A phenylalanine on one of the target's helices stood out at this site, because side chains from three helices of the starting minibinder converged on it. The target was a LysR family transcriptional regulator from Alphaproteobacteria, possibly a single domain of it, and the binder was 91 residues long. Every structure and every effect on binding described here was computed, and none was measured.

Target sequence: MARRLPPFAALRAFEAAARAGSLAEAAEELLISSSAVSHQIKSLETFVSARLFLREQTGLKLTEIGEKYLEGWATHSIASRQARFR

Starting binder sequence: SEEELYEELIRRAPPQFRPLYRRVGETYGPGLEAIEELEFLIEMAYRITEEALREARDPEERRRIEEALEQKRRALEIIRRFREEMERRRR

Co-folded model of the target and the binder:
């Protein structure tokens, strides 16, 4: 049985990698290793049963499913930040 | 208490989802806000899993995705029942 998903860390890794287009840059932003970022993304992909990134010659690119997921998370993330400040 | 209800929700969760439920409860406090966050997270995962099923062509891959989808659907039903119960308690 696969290890349980840590959703906040995995979602942060996903968002950072999507924005940066690179595991290395996401790792720098999050202050963790590139392998940790990759592991968190794979955990999220297992949880949603879908690939969220493609590895291309020029770096990471979101799949179409990945774009839909990022859009949903971005909208929720804004609302969550507002709730946390209140 | 809301804490007791949240712990019961965790006990009813699929084993592989329990760390997620616990982490969300720790982040938002084990109550209505945590349950609402769980509902959002599982519902989003459900929608993404549906999309993956639509793209999958291999019969064995499709079967595995269908099983994952059903597990998420059942988890959402339970989460919604617990959310409604917490809402009642806050009145």
């Amino acid at each position: 049985m696969a290890r349980r998903l840590p959703p906040f860390a995995a979602l942060r890794a996903f968002e950072a990698a999507a924005r940066a287009g690179s595991l290395a840059e996401a790792a720098e932003e999050l202050l963790i290793s590139s392998s940790a970022v990759s592991h968190q993304i794979k955990s999220l992909e297992t949880f949603v049963s879908a690939r969220l990134f493609l590895r291309e010659q020029t770096g990471l690119k979101l799949t179409e499913i990945g774009e839909k997921y990022l859009e949903g998370w971005a909208t929720h993330s804004i609302a969550s930040r507002q709730a946390r400040f209140r | 208490s809301e804490e007791e209800l949240y712990e019961e929700l965790i006990r009813r969760a699929p084993p592989q989802f329990r760390p997620l439920y616990r982490r969300v409860g720790e982040t938002y406090g084990p109550g209505l806000e945590a349950i609402e966050e769980l509902e959002f997270l599982i519902e989003m995962a459900y929608r993404i899993t549906e999309e993956a099923l639509r793209e999958a062509r291999d019969p064995e891959e499709r079967r595995r995705i269908e099983e994952a989808l059903e597990q998420k659907r059942r988890a959402l039903e339970i989460i919604r029942r617990f959310r409604e119960e917490m809402e009642r308690r806050r009145r």

That phenylalanine was the target's Phe47. The binder's Phe17, Leu20, Ile42 and Ala45 gathered around it, and the binder's Lys72 hydrogen-bonded to its backbone. Binder helix 3 formed most of the interface, running from the target's Trp73 and His76, past Tyr69, to Ile65 and Lys68, while helix 2 reached the target's Pro7 and Phe8. Each trial made one mutation in the template, the best design up to that point, and was judged against it.

Trial 1 changed Arg23 to His in binder helix 2, and predicted affinity stayed about the same. The arginine had rested against Pro7, in a loop near the target's N-terminus. Histidine kept that contact and added a hydrogen bond to the proline's backbone. A new hydrogen bond often just replaces one made with water, which may be why this one brought no clear gain. The template kept Arg23.

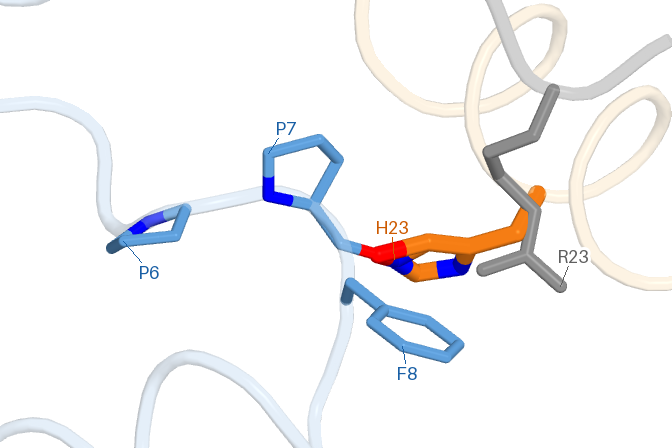
Arg23 to His beside the target's Pro6, Pro7 and Phe8, with the old side chain in gray, the new one in orange and target residues in blue. Dashes in these pictures mark polar contacts in a single prediction; the text counts only contacts that most of the models share.

In trial 2, Glu51 to Met in helix 3 increased predicted affinity. The glutamate had touched the target's Ile65 and formed a salt bridge with its Lys68. Methionine gave up the salt bridge but lay against both residues. A lysine has a long hydrocarbon stem beneath its charge, and together with an isoleucine it can offer a nonpolar patch. Covering that patch was probably worth more than the ion pair. Met51 became part of the template.

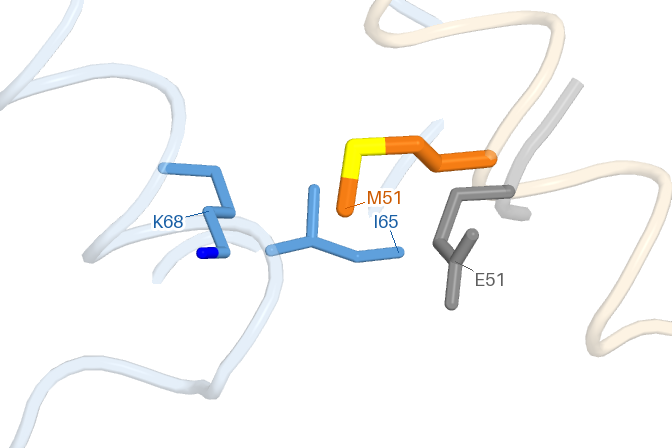
Glu51 to Met, shown with the target's Ile65 and Lys68.

Trial 3 tried Arg23 to Gln and left predicted affinity essentially unchanged. In this template the arginine only grazed the target's Pro7, whereas glutamine sat against it and hydrogen-bonded to its backbone. Two different side chains had now made that bond without clear benefit, suggesting that position 23 contributed little. Arginine stayed.

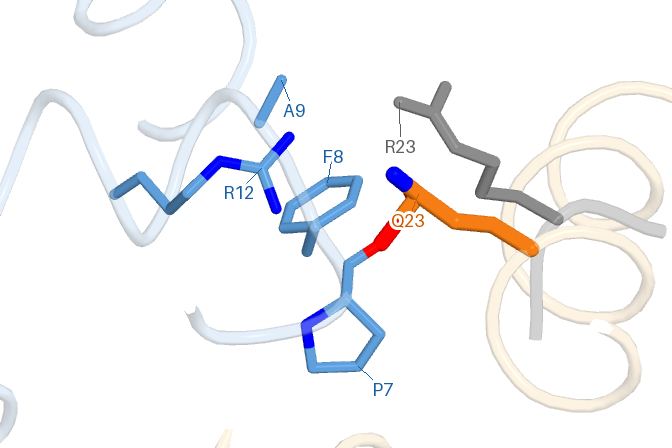
Arg23 to Gln near the target's Pro7, Phe8, Ala9 and Arg12.

With Met44 to Gln, in trial 4, predicted affinity increased. The methionine, midway along helix 3, had lain against the target's Tyr69 and Gly72, and glutamine only brushed them. Elsewhere, the binder's Ile65 in helix 4 gained a contact with the target's Ser49, and the binder's Leu20 lost its contact with the target's Phe47. A polar side chain of similar length may have let the helices settle differently, but the contacts did not clearly explain the gain. Gln44 was carried forward.

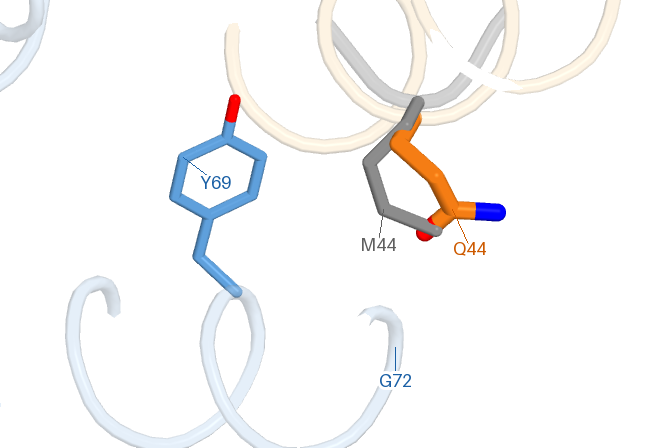
Met44 to Gln opposite the target's Tyr69 and Gly72.

Trial 5 replaced Lys72 with Ile in binder helix 4, and predicted affinity decreased sharply. The lysine had hydrogen-bonded to the backbone of the target's Phe47, something a hydrocarbon side chain cannot do. The variant could not be placed on the target with confidence, so its contacts were unknown. The lost bond was a plausible cause, and the template retained lysine.

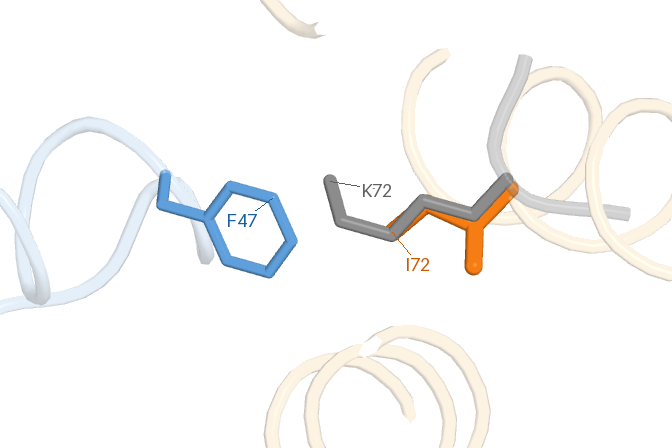
Lys72 to Ile, with the target's Phe47.

Ala45 to Val, the mutation in trial 6, caused a large decrease in predicted affinity. The alanine in helix 3 had sat against the target's Phe47, and valine touched both Phe47 and Val48. Yet contacts disappeared across the site: the binder's Leu20 left the target's Phe8, its Glu37 no longer nestled against His76, and its Ile65 left the target's Ser49. The branched side chain probably acted as a wedge where there was room for little more than a methyl group. Ala45 remained.

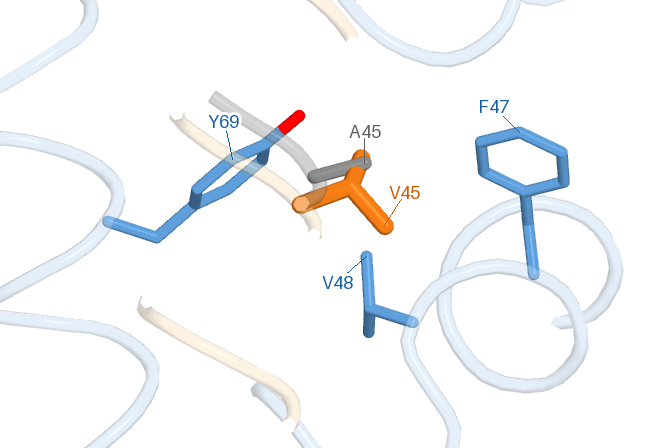
Ala45 to Val among the target's Phe47, Val48 and Tyr69.

Trial 7 changed Leu41 to Asn, also in helix 3, and predicted affinity increased. Leucine had touched the target's Phe8 and Trp73, while asparagine touched only Trp73. The binder's Glu37 also lost its snug fit against the target's His76, though it still formed a hydrogen bond there. A polar residue beside aromatic rings is not an obvious improvement, and these contacts did not account for it. Asn41 entered the template.

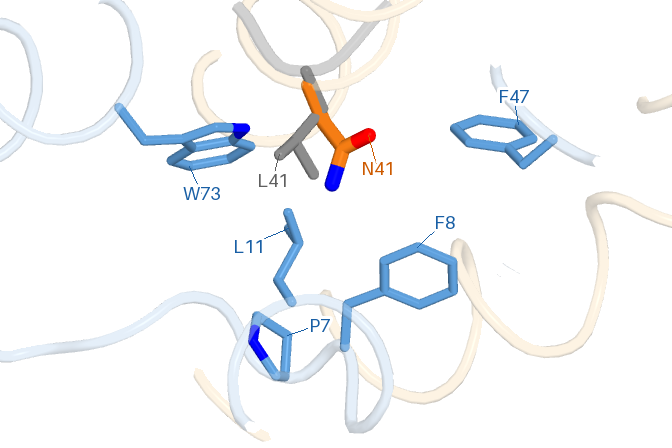
Leu41 to Asn, shown with the target's Pro7, Phe8, Leu11, Phe47 and Trp73.

In trial 8, Arg47 to Lys made no appreciable difference to predicted affinity. This helix 3 arginine had hydrogen-bonded to the backbone of the target's Lys68, and the lysine found no lasting partner on the target. The bond therefore seemed dispensable, at least when the positive charge was preserved. The template kept Arg47.

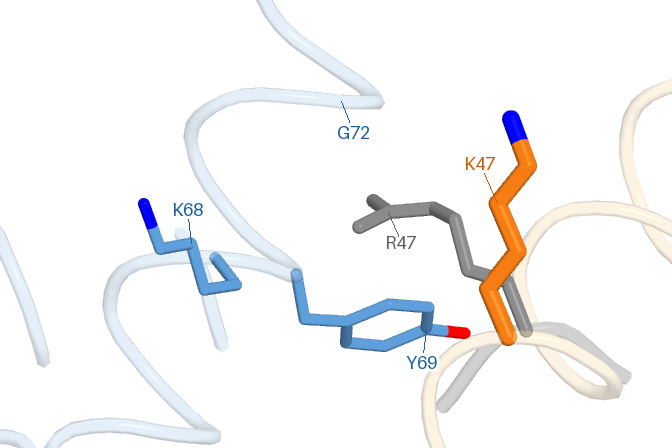
Arg47 to Lys near the target's Lys68, Tyr69 and Gly72.

Trial 9 took Asn41 to His, and predicted affinity held roughly level. Histidine kept the contact with the target's Trp73 and reached Phe8, as leucine once had. Meanwhile the binder's Leu20 lost Phe8, and its Lys72 no longer leaned on the target's Phe47, so gains and losses may have cancelled. Both polar residues tried here seemed to suit the position better than leucine. Asn41 was retained.

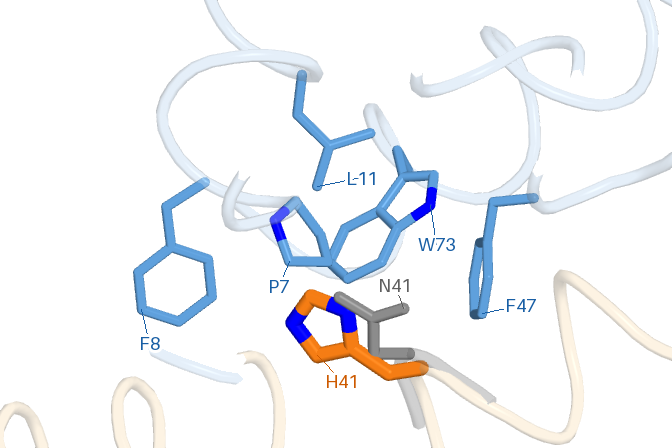
Asn41 to His amid the target's Pro7, Phe8, Leu11, Phe47 and Trp73.

When trial 10 changed Val24 to Glu in helix 2, predicted affinity decreased steeply. In the template, valine lay against the target's Pro7. Glutamate made no stable contact, and the binder shifted on the target. Its Thr27 lost Pro7, its Ala52 lost Ala50, and its Ile65 lost Ser49. A carboxylate is costly to strip of water and gets little in return from a proline ring, which probably disfavored the original placement. Valine was kept.

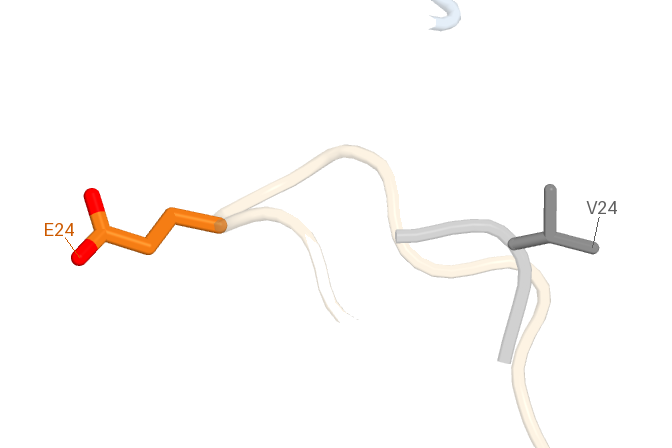
Val24 to Glu, with the old binder superimposed on the new pose and no target residue near enough to draw.

Trial 11 reversed a charge with Glu37 to Lys, and predicted affinity decreased. The glutamate, early in helix 3, had hydrogen-bonded to the target's His76. Lysine lost that bond and brought its positive charge near the target's Arg4. Repulsion, with nothing to replace the lost interaction, was a likely explanation. The template was unchanged.

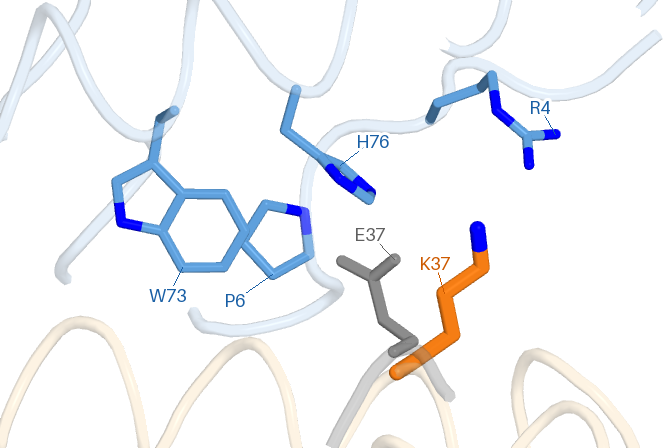
Glu37 to Lys, with the target's Arg4, Pro6, Trp73 and His76.

Glu37 to Tyr followed in trial 12, with predicted affinity remaining much as it was. Tyrosine also gave up the bond to the target's His76, but it settled against Phe8 and Trp73. The bond was evidently replaceable, and aromatic contacts may have made up for it without the repulsion that lysine introduced. Glu37 stayed in the template.

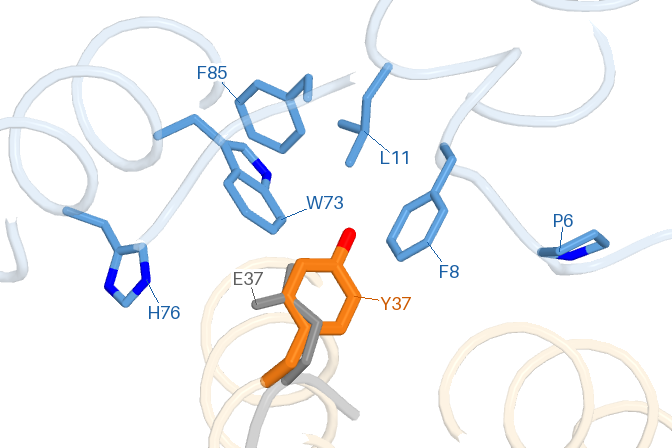
Glu37 to Tyr among the target's Pro6, Phe8, Leu11, Trp73, His76 and Phe85.

Trial 13 changed Gln44 to Phe and gave a large decrease in predicted affinity. Glutamine had rested on the target's Tyr69, and phenylalanine spread across Tyr69, Gly72 and Trp73, while the binder's Glu37 drew closer to His76. Farther along helix 3, however, the binder's Arg47 lost its hydrogen bond to the target's Lys68, Ile48 lost contact with that lysine, and Glu55 left the target's Ile65. The rigid ring probably propped that end of the helix away. As at position 45, more local contact came with a poorer overall fit, and Gln44 remained.

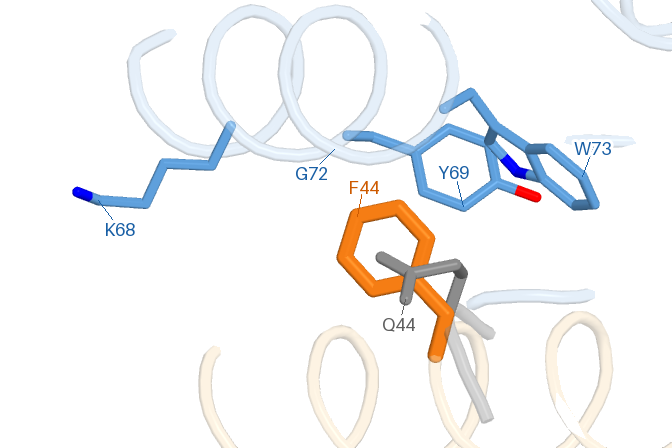
Gln44 to Phe facing the target's Lys68, Tyr69, Gly72 and Trp73.

In trial 14, Phe40 to Arg decreased predicted affinity greatly. The phenylalanine in helix 3 had lain against the target's Trp73 and His76, and arginine kept only His76. The binder's Gln44 gained contacts with the target's Gly72 and Trp73, but these did not compensate. The target's two rings seemed to favor an aromatic partner over a flexible, charged one. Phe40 was kept.

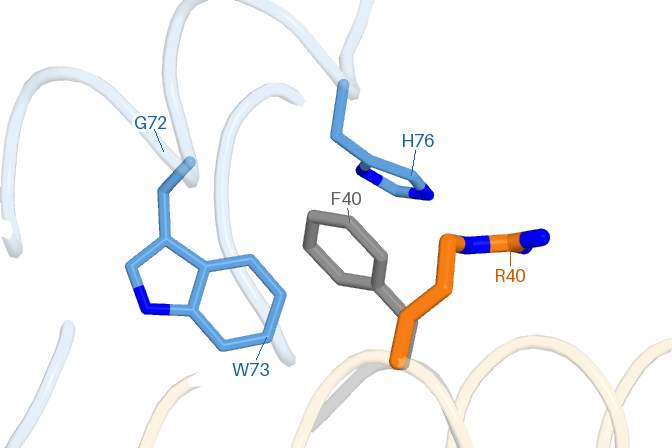
Phe40 to Arg beside the target's Gly72, Trp73 and His76.

Trial 15 tested Lys72 to Leu, and the decrease in predicted affinity was severe. The template's lysine both hydrogen-bonded to the backbone of the target's Phe47 and lay against that residue. With leucine, as with isoleucine, no reliable placement emerged. Leucine suits helices well, so the shared result pointed toward lysine's reach and amino group, although the uncertain models could not confirm this. Lys72 stayed.

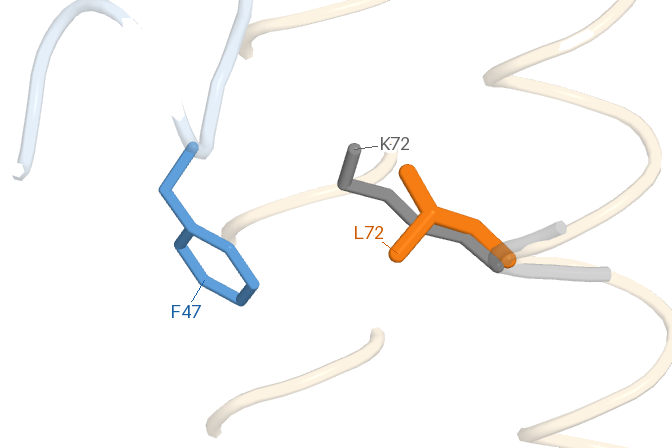
Lys72 to Leu near the target's Phe47, with the variant superimposed on the earlier design's pose.

Val24 to Asp, in trial 16, decreased predicted affinity markedly. Aspartate did not maintain valine's contact with the target's Pro7 or find another. The binder's Thr27 also lost Pro7, and its Glu55 lost the target's Ile65. Since both a short and a longer acidic side chain fared badly, charge seemed a likelier cause than length. The template kept Val24.

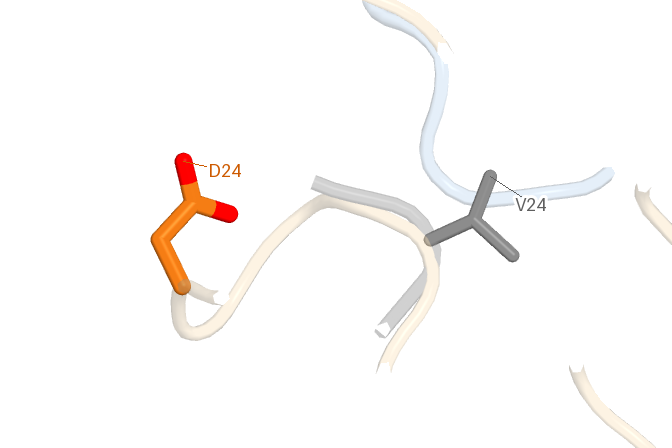
Val24 to Asp, with the old binder overlaid on the new pose and no target residue within drawing range.

The best design overall was the template produced by trial 7, carrying Glu51 to Met, Met44 to Gln and Leu41 to Asn. Its predicted affinity was far higher than that of the starting binder, and its interface was modelled with confidence.

Final binder sequence: SEEELYEELIRRAPPQFRPLYRRVGETYGPGLEAIEELEFNIEQAYRITEMALREARDPEERRRIEEALEQKRRALEIIRRFREEMERRRR

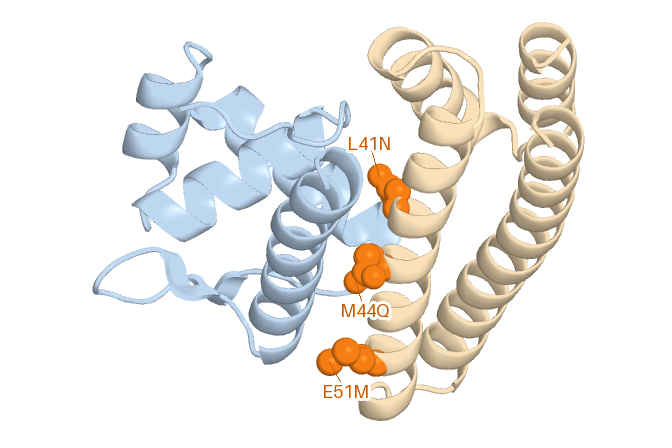
The whole final complex, with the target in pale blue, the binder in pale orange and the side chains that differ from the start as orange spheres.

For this target, the predictions favored a closely seated helix 3, supported by helices 2 and 4. At the target's Phe47, they favored a small residue at binder position 45 and a lysine at 72 able to reach the backbone. They also favored an aromatic ring at binder position 40 against the target's Trp73 and His76, a nonpolar residue at 24 against Pro7, and methionine at 51 over the target's Ile65 and Lys68. Polar, uncharged side chains did best at binder positions 41 and 44. The binder's Phe17, Ile48 and Thr49 also held contacts throughout the comparison of start and finish, but were never mutated, so their preferences remained untested.

Binder positions 23 and 47 tolerated the substitutions tried, and 37 accepted either glutamate or tyrosine. The predictions argued against a bulky ring at 44, branching at 45, acidic residues at 24, positive charge at 37 or 40, and purely hydrocarbon replacements for the binder's Lys72.